# Tuning a nanobody against a chagasin domain protein

The target is a proteinase inhibitor I42 chagasin domain-containing protein from Phnomibacter, possibly just one domain of it: MRITLHIGESKTILLQKEAVGGYNWQLQNPDEESLQISTSILPAKSKVIGAGAVLEVKITATKKGTFLLLATYCRSWEKQAAKVQQYEVVVL

The starting binder is a 114-residue nanobody: QVQLVESGGGLVQAGGSLRLSCAASGSISRYDILGWYRQAPGKQRELVAAIINGDLTAYADSVKGRFTLSRDNAKNTVYLQMNSLKPEDTAVYYCNVYGSREYWGQGTQVTVSS

Predicted structure:
Amino acid sequence: MRITLHIGESKTILLQKEAVGGYNWQLQNPDEESLQISTSILPAKSKVIGAGAVLEVKITATKKGTFLLLATYCRSWEKQAAKVQQYEVVVL
Amino acid sequence: QVQLVESGGGLVQAGGSLRLSCAASGSISRYDILGWYRQAPGKQRELVAAIINGDLTAYADSVKGRFTLSRDNAKNTVYLQMNSLKPEDTAVYYCNVYGSREYWGQGTQVTVSS
């Protein structure tokens, strides 16, 4: 997925988290001086029993370039992610 | 500064195997993310596999169980072992490393005939 930002702009993405299984999303920020990543947990608005939460990820661009942001969905003891989401962040 | 050179692409029958290599001109252990991407005609470039922070592997769902990512730090080389190849795996495969800067190889063509 490609995100285009100007310096100083932000984009918010939403990642669904299951309530069970010990899985969590982790953000892999390859350049903390160029991208600022903040996360917060939002309760799921679904009334389905066992519905998880939503991880809100705010990406703020501070330096021009192209950056690969990866989000991995894994248990803390596992060496292979169950899911991966890739974001190509292009900062103009 | 690093240069990346992919090799090992080619034509293979469905069900076959290929091993892609990505040779780096310098140390690959300094990069946070080492990966393989592919782009088929008329499609966006997509992640195939990555090693993240030296030990966490991630695979696209379409390749899980068939492809294996590995590396040899002594040779500064990243490998993609591709088994049980399908026609939909046909693409140009690109090596990528990322840390403070992103670097791409030139790509290697993989063609899987039915």

The site combines a strand surface on the target, including L68, L70, T72, C74 and V84, with loops around P30 and K79. The binder's framework and CDR1 rest on the strands, CDR2 runs alongside target residues K79 to A81, and CDR3 reaches P30. Numbering is sequential along each chain and follows no antibody scheme.

All structures and binding effects here are model predictions, not experimental findings. Each variant makes one or more substitutions in the best binder so far, called the reference, and is compared with it.

## 1. L56->Q

What impact does L56->Q have on binding strength? Predicted binding strength decreases.

In the reference, L56 in CDR2 nestles among the target's T72, C74, K79, Q80 and A81. The glutamine variant cannot be placed reliably, so its contacts are unknown. A polar amide is probably a poor replacement for a hydrocarbon in such an enclosed spot.

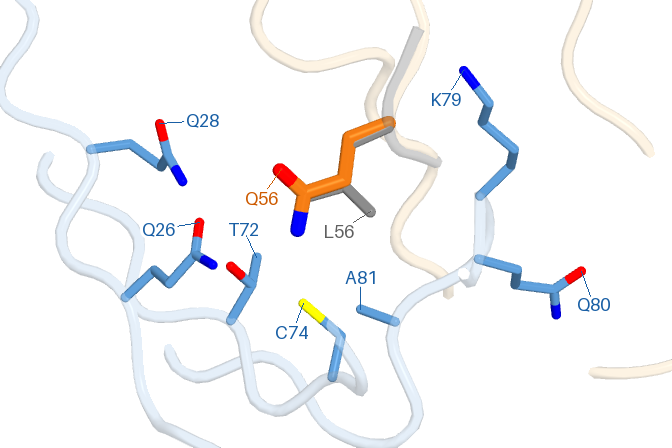
L56->Q laid onto the reference pose near target T72, C74 and K79 to A81, with the old side chain gray, the new one orange and target residues blue. Each close-up shows one of several predicted models, with close polar atoms joined by dashes; the description keeps to bonds found in a majority of the models.

## 2. T57->L

Is binding to the target enhanced by T57->L? No, predicted binding is essentially unaltered.

The binder's T57, in CDR2, forms backbone-to-backbone hydrogen bonds with target K79 and A81. Leucine keeps these and trades an additional hydrogen bond to the K79 backbone for packing against Q80. Elsewhere, binder R45 gains a salt bridge to target E88. None of this adds up to a clear benefit, so the reference stays.

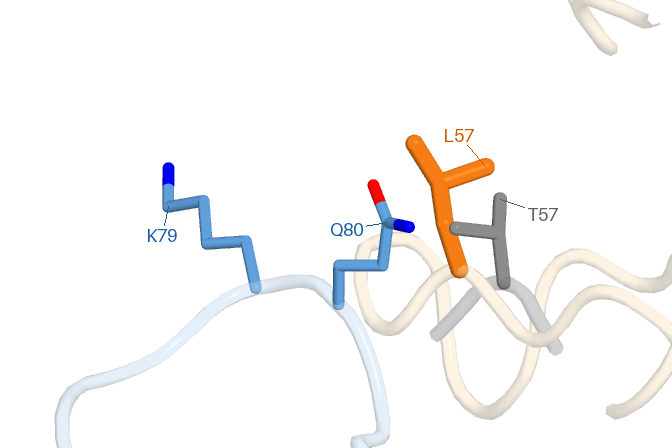
T57->L beside target K79 and Q80.

## 3. L56->I/T57->L

Is binding preserved in the L56->I/T57->L variant? No, it is predicted to be reduced.

No dependable pose emerges for this pair of CDR2 substitutions. Since T57->L alone is neutral, suspicion falls on isoleucine at 56. It is as hydrophobic as leucine but branches closer to the backbone, which suggests that the space by target T72 and C74 selects for shape too.

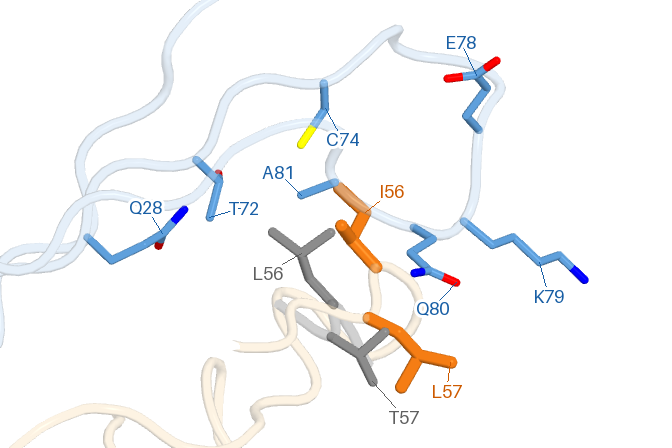
L56->I/T57->L near target T72, C74 and E78 to A81.

## 4. G99->Y

Is the G99->Y variant worse at binding than the reference? No, it is predicted to be equivalent.

G99 in CDR3 only grazes target P30. Tyrosine offers far more surface but finds no lasting partner, and its binder neighbor Y98 loses contact with target L68. Glycine stays.

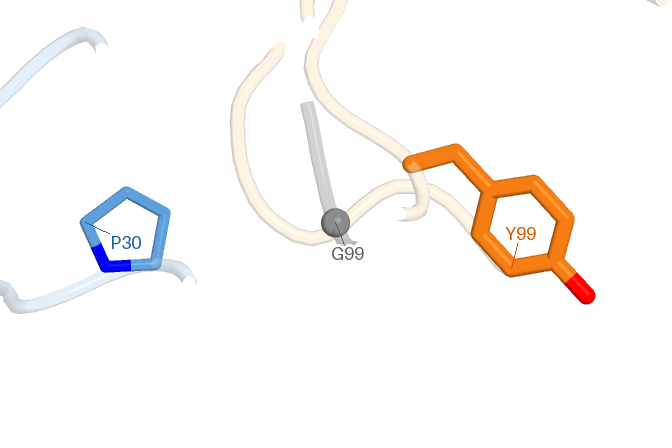
G99->Y near target P30.

## 5. Y59->A/S100->L

How does Y59->A/S100->L affect binding strength? Modelled binding strength goes down.

Y59 in CDR2 lies against target Q80, while S100 in CDR3 brushes target P30 and D31. The variant has no trustworthy pose. Removing the aromatic ring could cost packing, and leucine could be awkward beside an acidic loop, but the two effects cannot be separated.

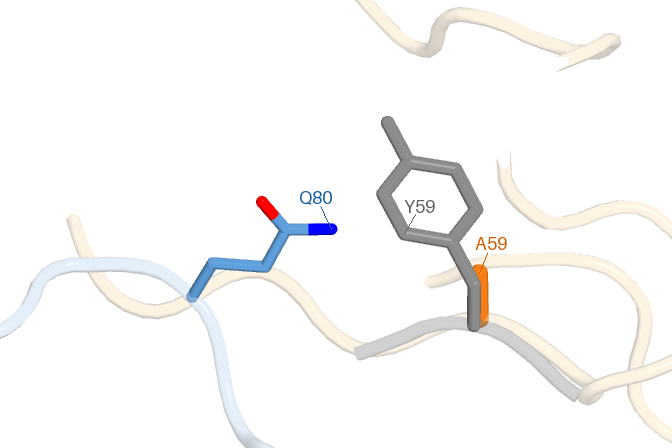
The Y59->A substitution beside target Q80.

## 6. D55->E

Does D55->E enhance binding? No, the prediction is much the same.

D55 in CDR2 forms a salt bridge with target K79. Glutamate keeps the charge on a longer arm, yet makes only glancing contact with the lysine. The bridge therefore seems to contribute little. The reference is unchanged.

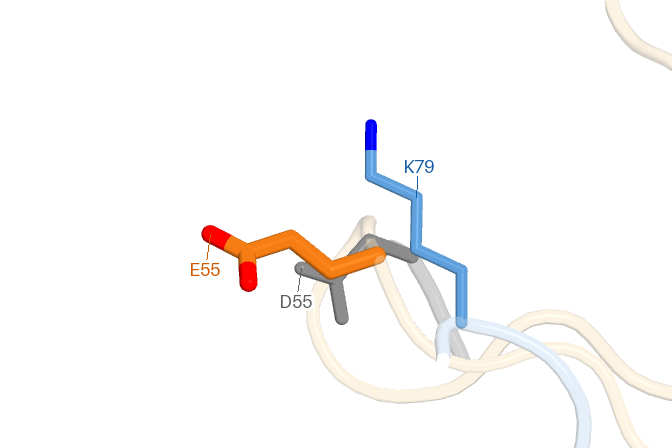
D55->E beside target K79.

## 7. I52->E

Does binding hold up in the I52->E variant? No, the model predicts weaker binding.

I52 in CDR2 leans on target Q28, and the glutamate variant cannot be positioned with confidence. A likely explanation is that a carboxylate gives up nonpolar packing and is costly to shield from water, with target L70 and V84 nearby.

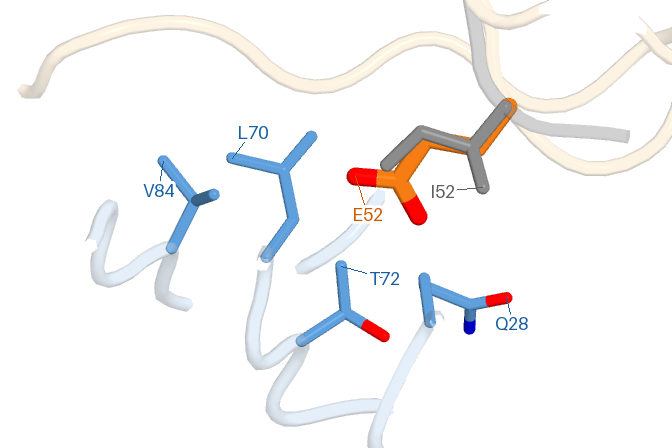
I52->E laid onto the reference pose near target Q28, L70, T72 and V84.

## 8. I33->L

Is I33->L worse at binding than the reference? No, it is predicted to be better, and it becomes the new reference.

The binder's I33, in CDR1, packs against target L70. Leucine actually touches L70 less, but the surrounding contacts shift. Binder R45 now meets target L68, binder L47 meets L70, and binder Y98 hydrogen-bonds to the backbone of target Q28. Meanwhile, binder L56 loses target T72 and Y98 loses L68. The benefit may come from the whole binder settling differently on the strands.

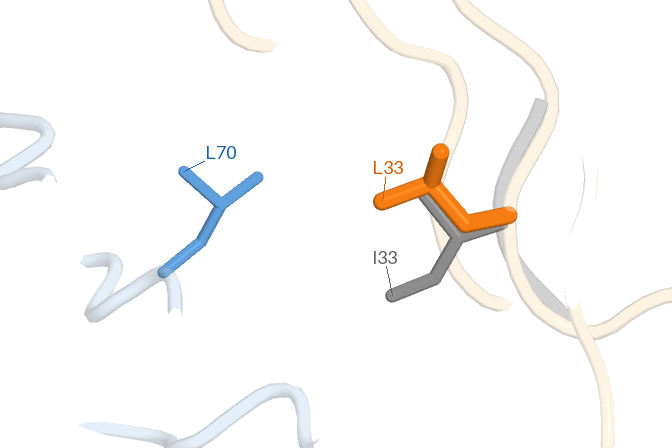
I33->L beside target L70, with the old binder laid onto the new pose.

## 9. T57->L

What is the impact of T57->L now that the binder carries L33? Predicted binding strength increases, and the substitution is carried forward.

As in variant 2, leucine keeps the backbone bonds to target K79 and A81, drops the extra bond to K79 and packs against Q80. These contacts do not explain why the outcome differs. The adjusted seating with L33 may matter, so a neutral substitution can be worth retesting in a new background.

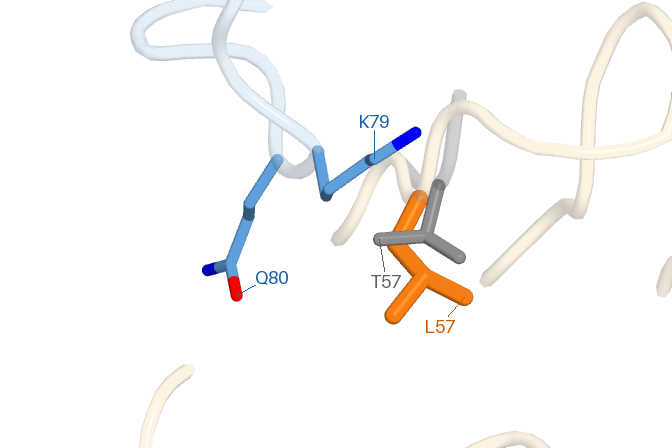
T57->L beside target K79 and Q80.

## 10. N53->L/D55->L

Is binding enhanced by N53->L/D55->L? No, it is predicted to be greatly diminished.

In CDR2, N53 skims target Q28, while D55 both rests against target K79 and pairs with its charge. The variant yields no reliable pose. Asparagine and aspartate often stabilize tight turns, so replacing both might distort the loop, though neither substitution is tested alone.

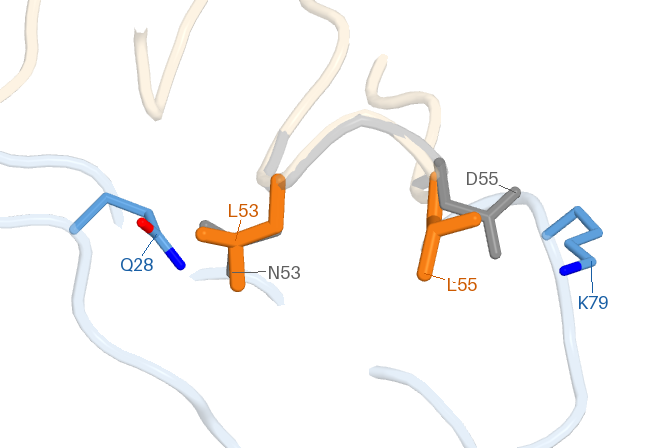
N53->L/D55->L laid onto the reference pose near target Q28 and K79.

## 11. A58->L/Y98->R

Is binding preserved with A58->L/Y98->R? No, predicted binding falls sharply.

A58 in CDR2 sits in light contact with target T72, A81 and V84. Y98 in CDR3 lies along target Q28, N29 and P30 and bonds to the Q28 backbone. With no convincing pose, the cause remains open: leucine may crowd the space around the alanine, or the long, charged arginine may fit poorly by P30.

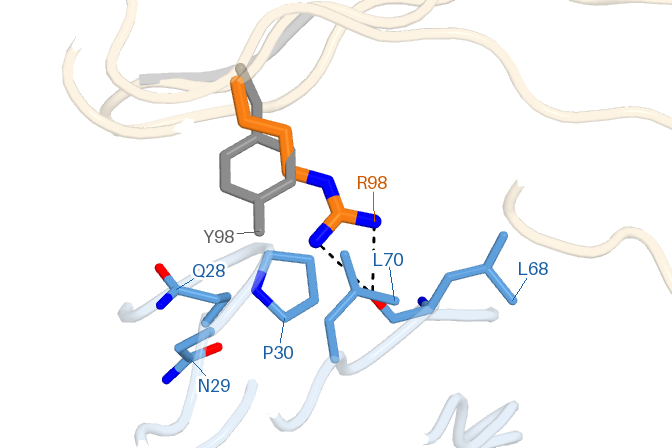
The Y98->R substitution near target Q28 to P30, L68 and L70.

## 12. D55->I

Is the D55->I variant a worse binder than the reference? No, the two are modelled as equivalent.

Isoleucine gives up the salt bridge and hardly reaches target K79. Binder L56 regains target T72, while binder L47 loses V84. D55 stays, but its charge again looks dispensable. That hints that variant 10 suffers from more than the missing bridge.

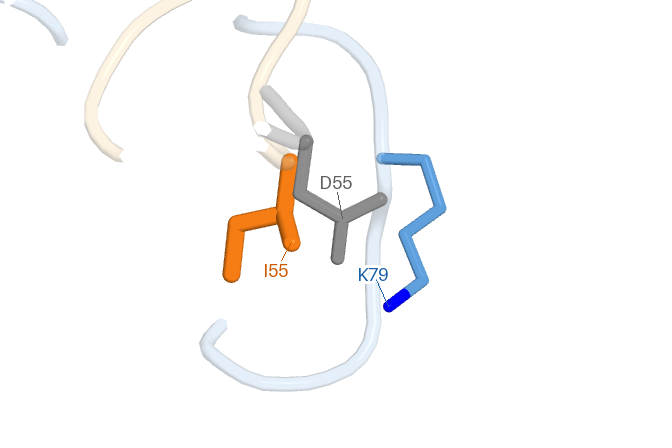
D55->I beside target K79.

## 13. D55->E/A58->Q

What does D55->E/A58->Q do to binding strength? Predicted binding strength drops steeply.

The reference has D55 paired with target K79 and A58 facing T72, A81 and V84, whereas the variant has no settled pose. D55->E alone is neutral in variant 6, albeit in an earlier background, making A58->Q the likelier cause. Both variants that enlarge position 58 fare far worse, consistent with a tight space there.

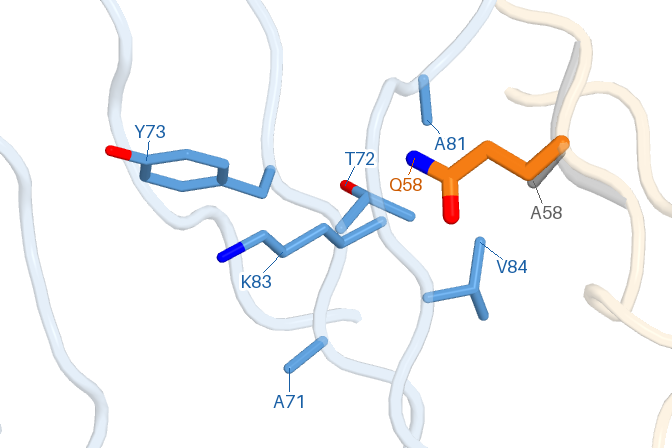
The A58->Q substitution laid onto the reference pose near target T72, A81 and V84.

## 14. L57->H

Does L57->H enhance binding? No, computed binding is about the same.

Histidine retains the backbone bonds to target K79 and A81 but loses the packing on Q80, and binder Y98 loses its bond to target Q28. Threonine, leucine and histidine all support the same backbone pairing, which may be this position's main job. L57 stays.

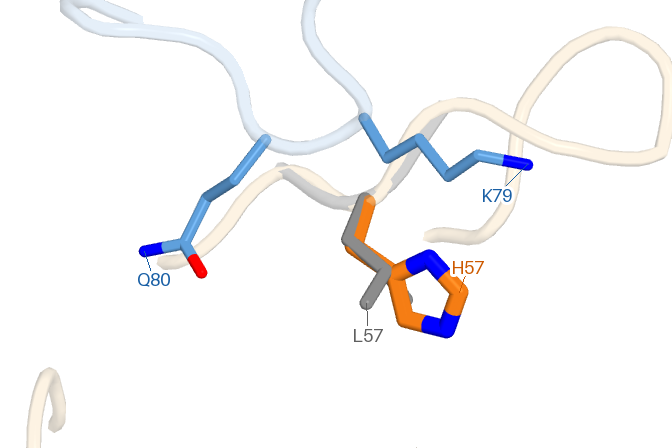
L57->H beside target K79 and Q80.

## 15. Y98->N/E102->S

Is binding preserved in the Y98->N/E102->S variant? It is predicted to be preserved and greatly improved, making this the new reference.

Both positions are in CDR3. Asparagine at 98 gives up tyrosine's contacts with target Q28 and N29 and keeps only P30. At 102, where glutamate scarcely met P30, serine packs against it and forms a backbone-to-backbone hydrogen bond. Binder L33 also gains contact with target Q28.

Smaller side chains may let CDR3 approach more closely, and removing a negative charge may help near the target's acidic D31, E32 and E33. The credit belongs to the pair, since neither substitution is tested alone.

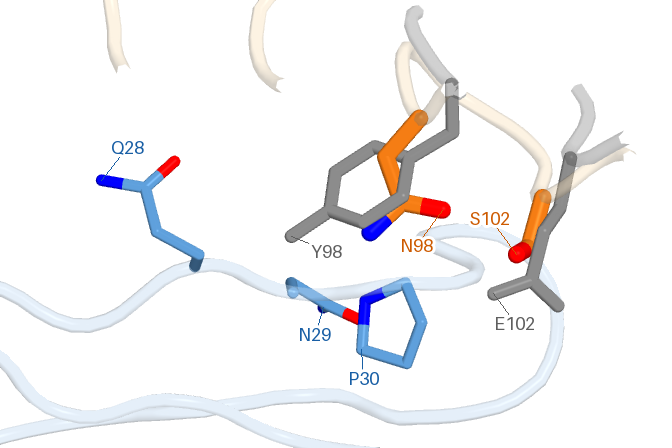
Y98->N/E102->S beside target Q28, N29 and P30.

## 16. Y31->F/S102->T

Is Y31->F/S102->T worse at binding than the reference? No, it is predicted to be better, and both substitutions are kept.

At binder position 31 in CDR1, neither ring makes steady target contact. T102 keeps serine's contacts with target P30, adds packing on D31 and F67, and hydrogen-bonds to D31 through its backbone. More of CDR3 engages too: the backbones of binder G99 and S100 pair with those of target E32 and E33, and binder R101 rests against E33.

Threonine's extra methyl group and preference for an extended backbone could explain this, but a contribution from F31 cannot be excluded.

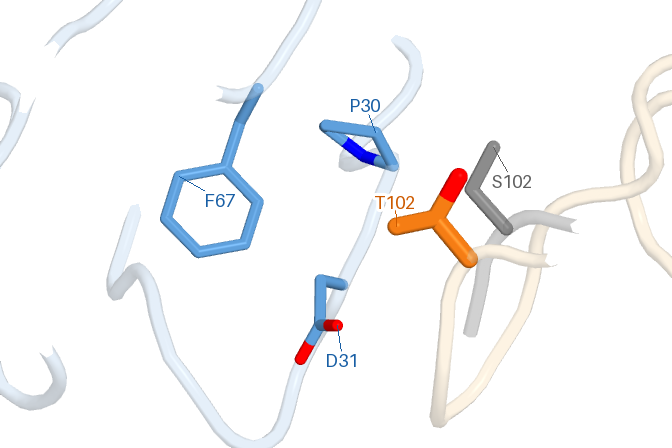
The S102->T substitution beside target P30, D31 and F67.

## What this target wants from a binder

The best design overall carries Y31->F/I33->L/T57->L/Y98->N/E102->T: QVQLVESGGGLVQAGGSLRLSCAASGSISRFDLLGWYRQAPGKQRELVAAIINGDLLAYADSVKGRFTLSRDNAKNTVYLQMNSLKPEDTAVYYCNVNGSRTYWGQGTQVTVSS

Its modelled interface is confident, and it is predicted to bind far better than the starting nanobody.

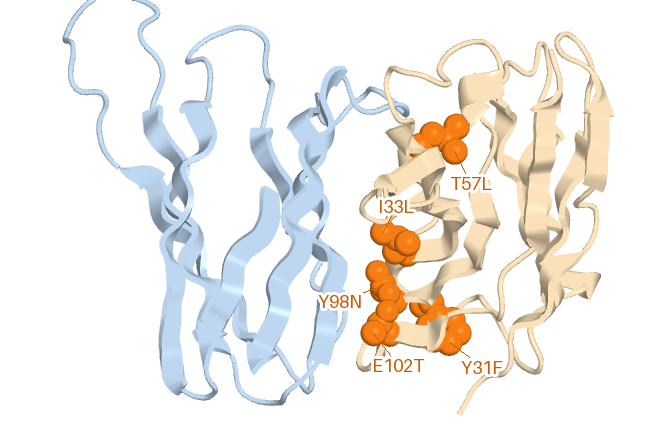
The final complex, with the target pale blue, the binder pale orange and side chains that differ from the start as orange spheres.

The predictions favor backbone pairing with two target loops, with hydrophobic packing between them. On the strands, binder Y37, R45 and W104 cover target L68, while binder L33 and L47 cover L70. Leucine is preferred to isoleucine at 33.

In CDR2, the predictions favor leucine at 56 against target T72 and C74, a nonpolar residue at 52 against Q28, and probably a small one at 58. Position 57 pairs its backbone with target K79 and A81, and accepts leucine or histidine. Y59 is worth keeping against target Q80, while position 55 does not need its salt bridge.

In CDR3, the favored combination is compact, uncharged N98 and T102 at target P30, with G99 and S100 pairing with the backbone of target E32 and E33. Binder D32 remains close to the like-charged target E32, a possible liability that no variant tests.

The predictions argue against glutamate at 52, glutamine or isoleucine at 56, and leucines at both 53 and 55. Bulk at 58 is also best avoided, though that evidence comes only from paired substitutions.